# Side-chain swaps in a minibinder against a probable nicotinate-nucleotide adenylyltransferase

The target, a probable nicotinate-nucleotide adenylyltransferase from Gammaproteobacteria: MLHVLLGGTFDPVHNGHLRMAVELHELLDGARIHLMPCHRPPHREQPGASGMDRLTMLKAGVASEPGLCVDERELSQDRVSYTAETLRQFRREQGNEAPLAIVTGSDAFNSFDQWREWMQIPQLAHIIVVNRPGYPLAPGEGAAKLLSERSVDSPEALLTAPHGTILSLELPLLDIAATDIRSRVSSEHSIRYLVPDPVWRHIHETGLYGPNTG

The starting 74-residue minibinder: MREEFKQELLDYMKDFKEEILRDYAEEYRNMSEEEFRDVLRGYLREYLEELKADYRALSNEEHEEVGKEVMKEL

Predicted starting complex, target first:
Amino acid sequence: MLHVLLGGTFDPVHNGHLRMAVELHELLDGARIHLMPCHRPPHREQPGASGMDRLTMLKAGVASEPGLCVDERELSQDRVSYTAETLRQFRREQGNEAPLAIVTGSDAFNSFDQWREWMQIPQLAHIIVVNRPGYPLAPGEGAAKLLSERSVDSPEALLTAPHGTILSLELPLLDIAATDIRSRVSSEHSIRYLVPDPVWRHIHETGLYGPNTG
Amino acid sequence: MREEFKQELLDYMKDFKEEILRDYAEEYRNMSEEEFRDVLRGYLREYLEELKADYRALSNEEHEEVGKEVMKEL
Repeated sequence: MLHVLLGGTFDPVHNGHLRMAVELHELLDGARIHLMPCHRPPHREQPGASGMDRLTMLKAGVASEPGLCVDERELSQDRVSYTAETLRQFRREQGNEAPLAIVTGSDAFNSFDQWREWMQIPQLAHIIVVNRPGYPLAPGEGAAKLLSERSVDSPEALLTAPHGTILSLELPLLDIAATDIRSRVSSEHSIRYLVPDPVWRHIHETGLYGPNTG
Repeated sequence: MREEFKQELLDYMKDFKEEILRDYAEEYRNMSEEEFRDVLRGYLREYLEELKADYRALSNEEHEEVGKEVMKEL
């Protein structure tokens, strides 16, 4: 079974995130998609404005959707992490033979050769590059070399090998941004249909992102 | 928009820097200043890429310049 790590801030999770996760699950032959909230150091003394709120909303938004799960590993560690370290942790838990991939956008992949320990990442996982309109794939020299050496044309390579390939995908994505959601709540505008109803309810019940938090 | 992006990135990196220095003192004591700054650049790069999705109105050039400004302020 292929495991796919979809990292993000999820502040809050929205239908753009969830749509991408479902598209990946379907395209990758029922791969398990881990929505993995990143660690953010506590900066404020506000109750419920922490990783706990992001985690609660993410769990509520994923609900019982087949093939999607919430992966708490970065939040449950009381320290910062980076992609290579997160992948090493996954390998310690799941072994070296399980197919594993990370997801990144084309804009982020363009600077992949600046990520911490970036050359180790293909030794631990496949890389899925999701191309976005307006963000052409134009990687820096090191990332371009990796792409030329490791590119594959089909998801099947990711299902049969534990790591080492790069797959570029075009997905029908929703153009939703978390800052727009936060701004709409702060301006007392509707976020209906931008997030799942349970996420919307959490935001309203807790007062997150409201006019007095800005 | 640019100033909001910079402030959010800077706040995040300052908190990360403090957390690293507080919680990883043993790993840090054998690390040169240059090595430590490279660690910070790596974290900055990954978080900057995640944060850019929320600041799409800014150009790639603006994102990169803000990243450099934030590193200078660390």

The site is mostly loops, with some helical segments. Binder helix 1 lies against target H39–H43 and R79–V80. Binder helix 3 runs past target S81–T83 and D107–R116, and its end and the following loop reach target D175–T179.

All structures and binding effects here are computed predictions, not measurements. Each design is compared with the template, meaning the best design so far.

## E19N/E49K

Against the template, E19N/E49K is predicted to bind worse. Binder E19 originally hydrogen-bonds to target H39 and the V80 backbone, while binder E49 hydrogen-bonds to target S111. The variant cannot be placed reliably, so either swap could be responsible.

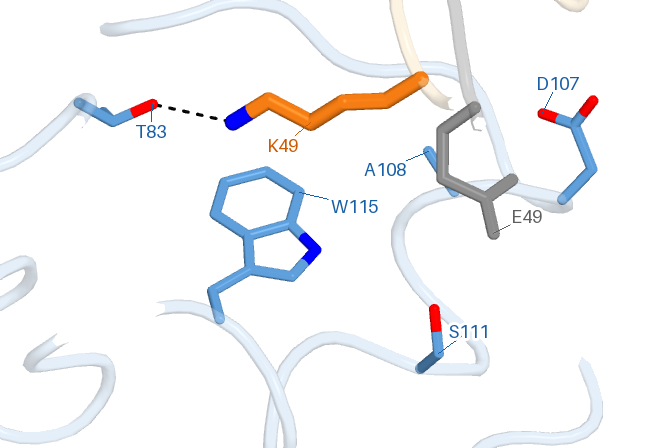
E49K near target D107, A108 and S111, with the old side chain gray, the new one orange and target residues blue. Dashes in these pictures mark polar contacts in a single prediction; some don't hold up in repeat predictions, and the text doesn't count them.

## E8R/E50D

E8R/E50D produces far looser predicted binding. In the template, binder E8 forms a salt bridge with target R40, and binder E50 grazes target G7–T9 and C38. Arginine could turn that attraction into repulsion, but there is no dependable model of the complex, and the swaps are not separated.

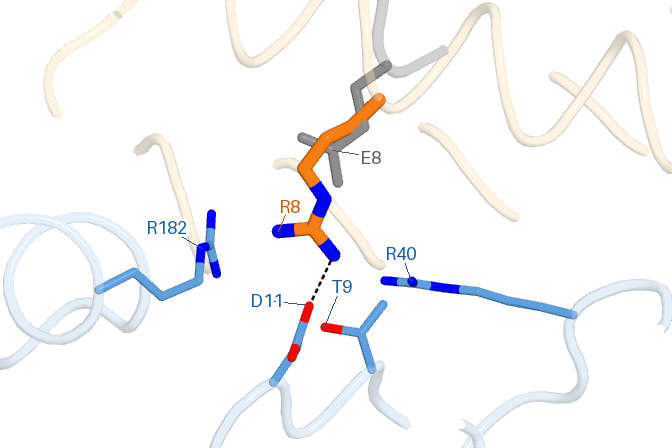
E8R with target T9, D11, R40 and R182.

## E49R/D54G

E49R/D54G is modelled as a severely compromised binder, with no settled pose. Binder E49 normally bonds to target S111, and binder D54 to the backbone of target A178. Glycine removes a bonding side chain and may loosen the helix end, while arginine may be too bulky at 49.

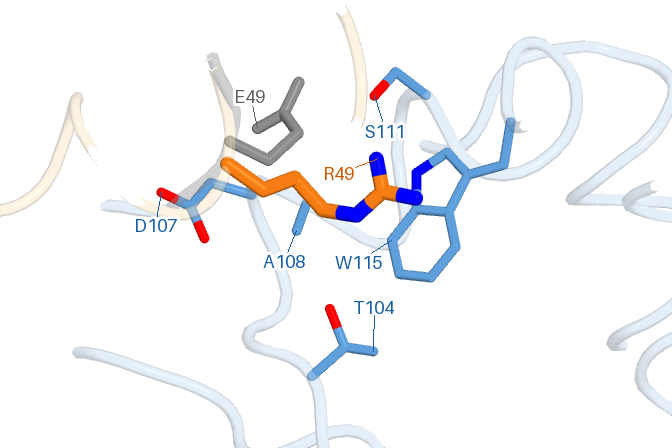
E49R overlaid on the template's pose, with target D107, A108, S111 and W115.

## E19Q/R56Y

Under E19Q/R56Y, predicted affinity hardly moves. Binder Q19 keeps the bond to the target V80 backbone but loses target H39. Binder Y56 gives up a salt bridge to target D175, escapes the like charge of target R132 and rests against target A177. These changes may cancel, and the template stays.

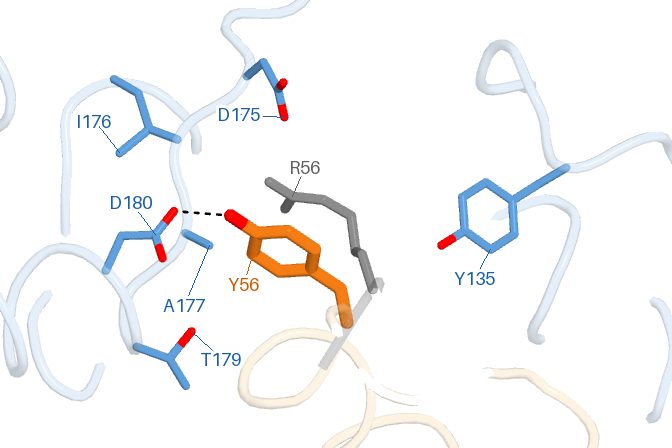
R56Y with target D175, I176 and A177.

## Y43S/D54N

Set beside the template, Y43S/D54N has far worse computed binding. Binder Y43 lies across target V80, S81 and Y82, a surface serine is probably too small to cover. D54N also removes a charge beside target A178 and T179. The variant's placement is uncertain, and neither swap can be singled out.

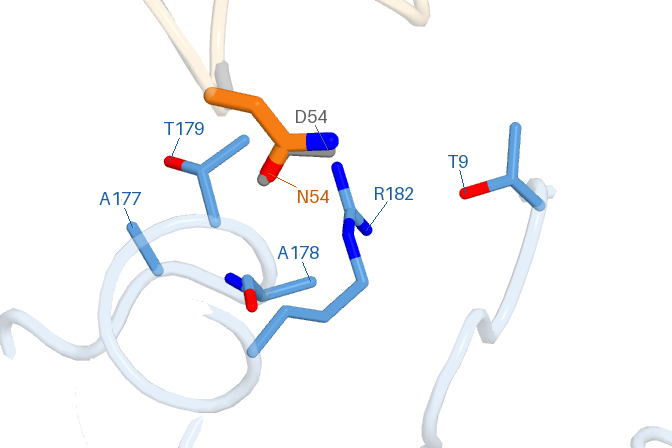
D54N overlaid on the template's pose, with target T9, A178, T179 and R182.

## Y12I

Y12I gives roughly equivalent predicted binding. Binder I12 still touches target R40 but no longer P41. Elsewhere, binder D54 gains a hydrogen bond to target T9, and binder D15 loses target H43. The aromatic ring appears dispensable, though the swap is not kept.

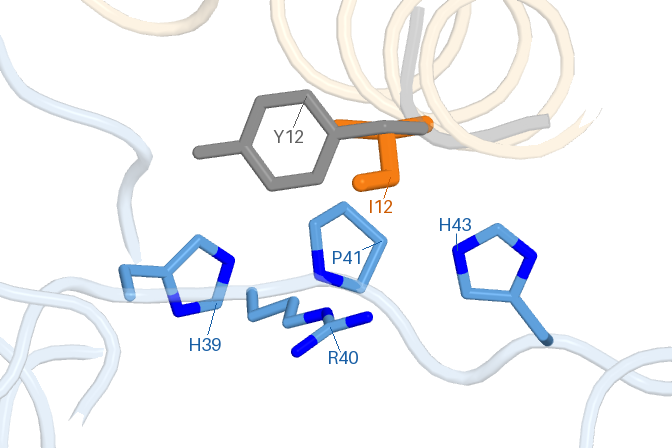
Y12I with target H39, R40, P41 and H43.

## K52E

K52E behaves as a weaker binder in the prediction. Binder K52 only brushes target D107, and the variant has no trustworthy pose. Placing another carboxylate near that aspartate may cause repulsion, although such light contact is thin evidence.

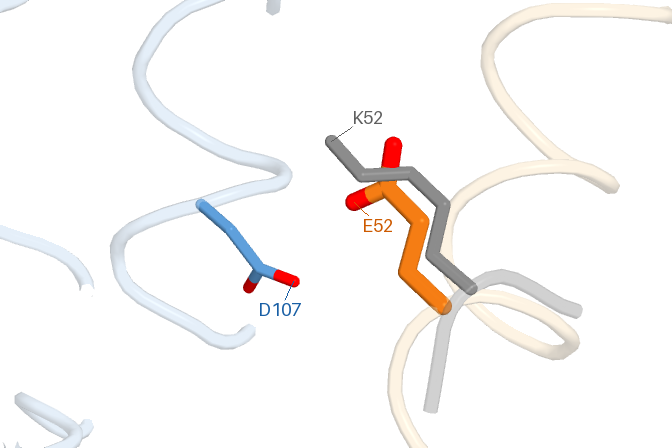
K52E with target D107.

## E49D

Under E49D, predicted affinity rises sharply. Binder D49 keeps the contacts with target A108 and S111, adds a hydrogen bond to target W115, and no longer sits close to negatively charged target D107. Binder E50 also gains bonds to the backbone of target G8 and T9.

Being one methylene shorter probably lets the carboxylate reach its hydrogen-bond donors with less repulsion. This design becomes the template.

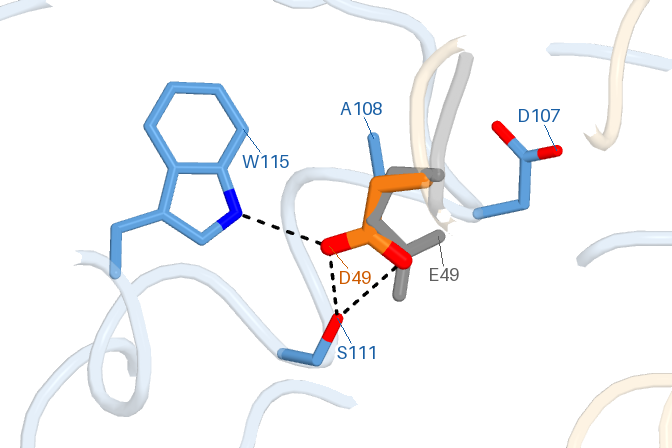
E49D with target D107, A108, S111 and W115.

## R56W

Compared with the new template, R56W is predicted to bind worse. Binder R56 pairs with target D175 and bonds to the target I176 backbone, whereas tryptophan only leans on target A177. Binder D54 also loses its packing against target A178. The lost polar contacts may matter, but tyrosine was tolerated alongside E19Q, so tryptophan's bulk may contribute too.

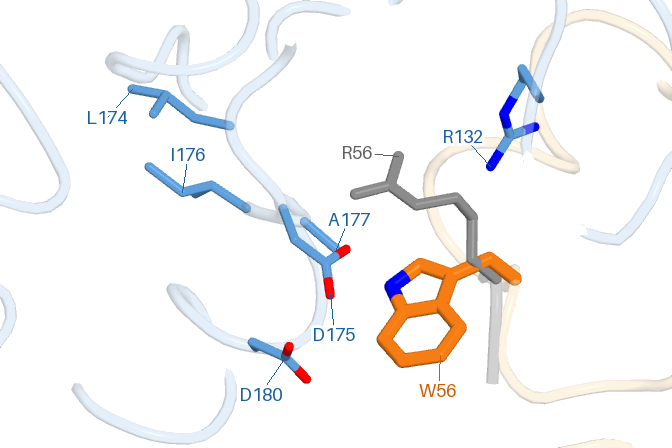
R56W with target R132, D175, I176 and A177.

## E19L/I20F

E19L/I20F produces tighter predicted binding. Binder L19 sits against target V80, as the template's glutamate does, and binder F20 just reaches that valine, where isoleucine has no lasting contact. Binder R22 gains a salt bridge and a backbone hydrogen bond with target D78.

A more hydrophobic surface around the valine and the new charge pair could both help. The two swaps enter the template together.

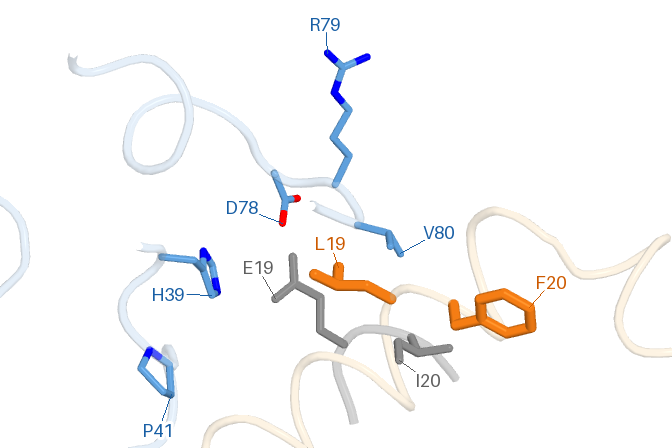
E19L/I20F with target D78, R79 and V80.

## D15A

D15A is modelled as about equal to the template and is not carried forward. The binder trades a hydrogen bond to target H39 for nonpolar contact with target P41, apparently an even exchange.

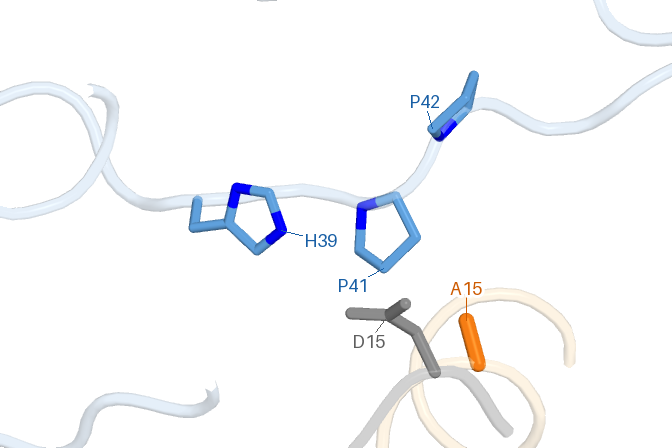
D15A with target H39, P41 and P42.

## E46F

Under E46F, computed affinity drops steeply. Binder E46 hydrogen-bonds to both the backbone and side chain of target T83 while lying against target W115. Phenylalanine can make neither bond, which likely explains the loss, though no reliable complex emerges to confirm it.

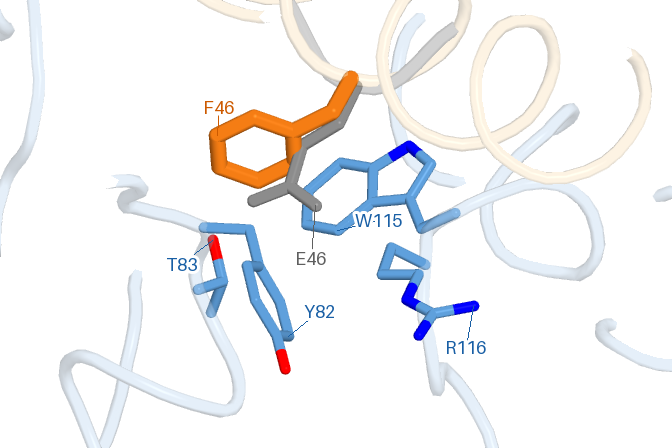
E46F overlaid on the template's pose, with target Y82, T83, W115 and R116.

## Y43Q/E50M

Judged against the template, Y43Q/E50M has better predicted binding. Binder Q43 replaces ring packing on target S81 and Y82 with hydrogen bonds to the S81 backbone and to target R116. Binder M50 gives up a bond to the target G8 backbone but fits against target G8 and C38.

Glutamine offers both a donor and an acceptor, and methionine may fill its niche without the cost of burying a charge. Their separate contributions are unknown, and both join the template.

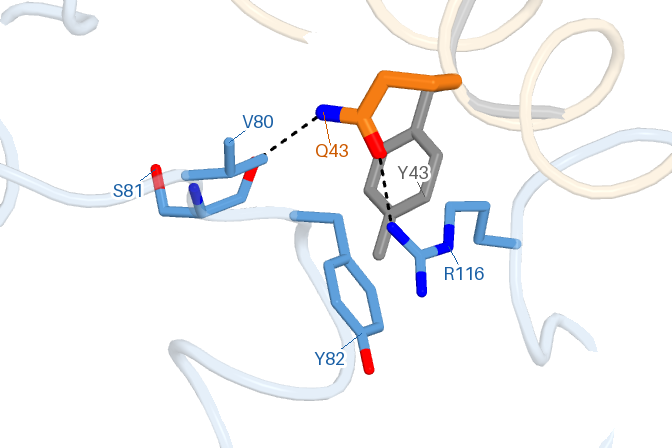
Y43Q with target V80, S81, Y82 and R116.

## R45T/E46V

R45T/E46V gives much looser modelled binding. Both new side chains touch target W115, but binder position 45 loses its hydrogen bond to target Q114, and position 46 loses its bonds to target T83. Binder Q43 also loses its hydrogen bonds. Together with E46F, this suggests that hydrophobic contact cannot replace the glutamate, although R45T may share the blame.

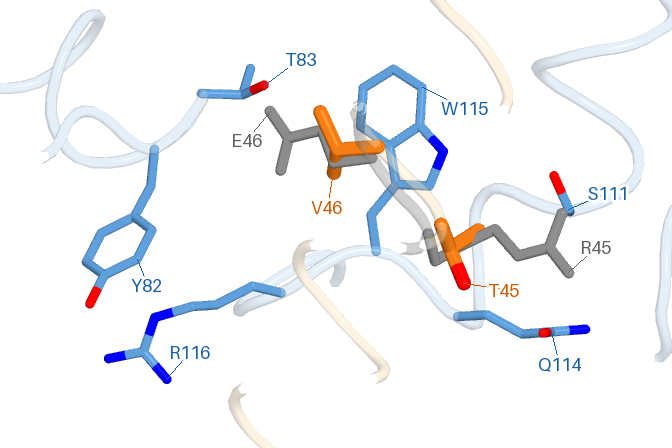
R45T/E46V with target T83, Q114 and W115.

## R22V/D49L

R22V/D49L is predicted to be a much poorer binder. Binder V22 no longer reaches target D78. Binder L49 still nestles against target A108 and W115 but cannot hydrogen-bond to S111 or W115. Polar contacts disappear at separate sites, and either loss could dominate.

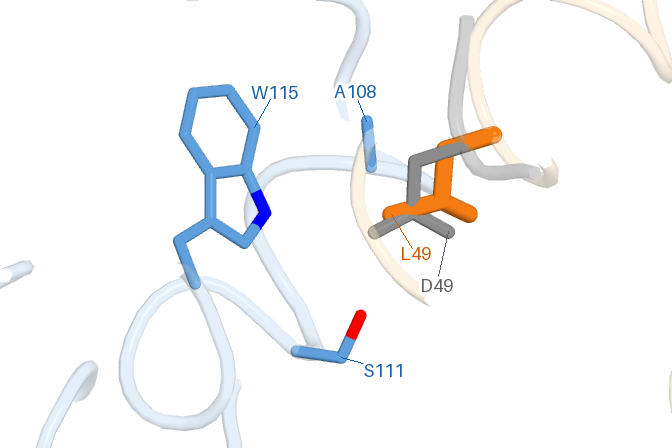
D49L with target A108, S111 and W115.

## M50R/R56V

Under M50R/R56V, expected affinity falls. Binder R50 gains a salt bridge to target E74 and a hydrogen bond to target T83 but leaves target G8. Binder V56 loses target D175 and I176 and only skims A177. The new polar contacts apparently do not repay these losses.

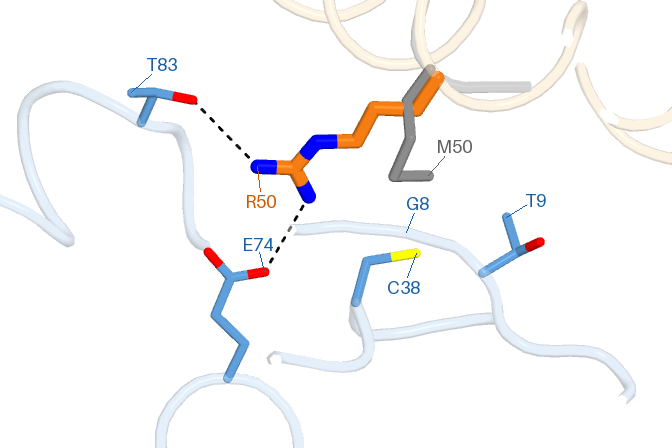
M50R with target G8, C38, E74 and T83.

## V39I/R56K

Next to the template, V39I/R56K is predicted to bind about equally. Binder position 39 stays at the fringe of target R116. Binder K56 preserves the contacts with target D175 and I176, so lysine seems able to stand in for arginine. Neither swap is kept.

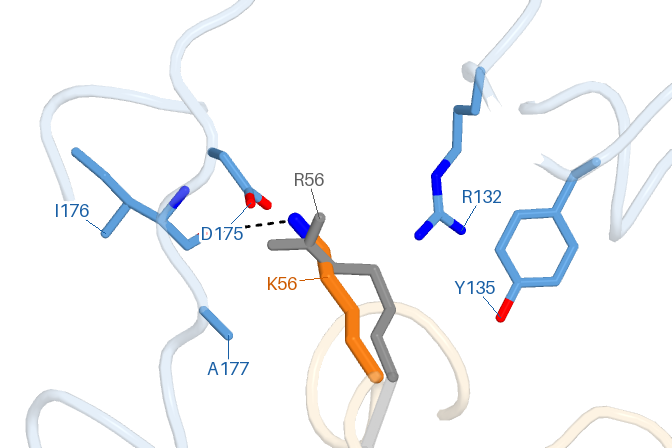
R56K with target R132, D175, I176 and A177.

## L19E

L19E produces essentially unchanged predicted binding, and the template stays. The restored binder glutamate bonds to the target V80 backbone and touches target P41. Binder Y24 picks up target R79, while binder R22 lets go of target D78 and binder D15 loses its bond to target H39. These loops seem to accept alternative contact networks, so leucine is not essential here.

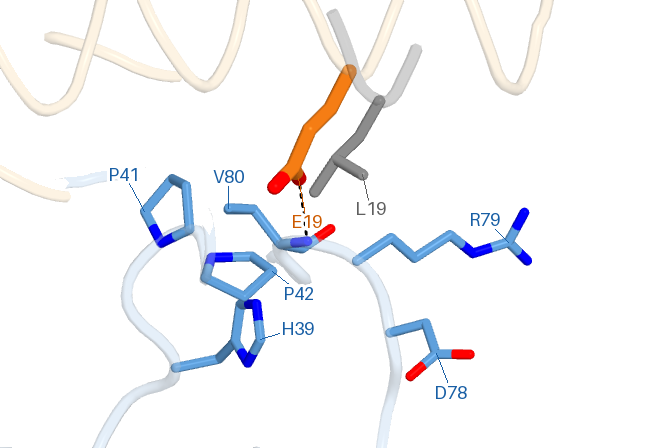
L19E with target P41, D78, R79 and V80.

## The best design and what the target wants

The best design carries E19L/I20F/Y43Q/E49D/E50M and is predicted to bind far better than the start, with a confidently modelled interface.

Its sequence: MREEFKQELLDYMKDFKELFLRDYAEEYRNMSEEEFRDVLRGQLREYLDMLKADYRALSNEEHEEVGKEVMKEL

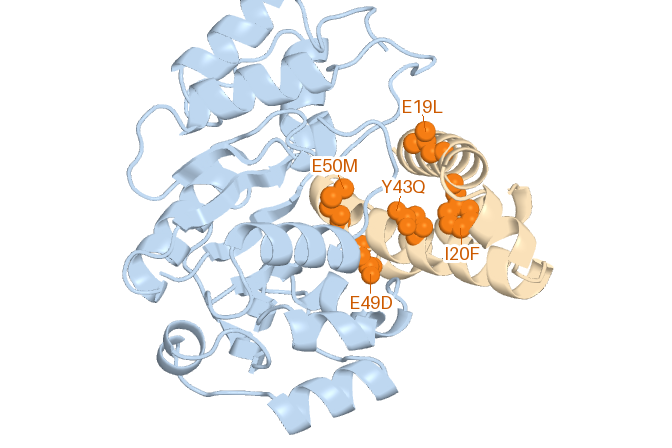
The final complex, with the target pale blue, the binder pale orange and side chains that differ from the start as orange spheres.

The predictions favor a precise polar core on binder helix 3: glutamate at 46 to bond with target T83, and the shorter aspartate at 49 to bond with target S111 and W115 while staying clear of D107. Around it, they favor binder Q43 and M50 as a pair, one bonding to target S81 and R116, the other filling space by target G8 and C38.

At the edges, they favor binder L19 and F20 together near target V80, and they accept arginine or lysine at binder 56, facing target D175. Binder E8, R22, R45 and D54 look worth keeping, though each was changed only alongside another swap. Binder positions 12, 15, 19 and 39 appear more forgiving.

The predictions argue against hydrophobic residues at binder 46, glutamate at 52 and tryptophan at 56. Lysine, arginine and leucine at binder 49 also look risky, with the caveat that this evidence comes from paired swaps.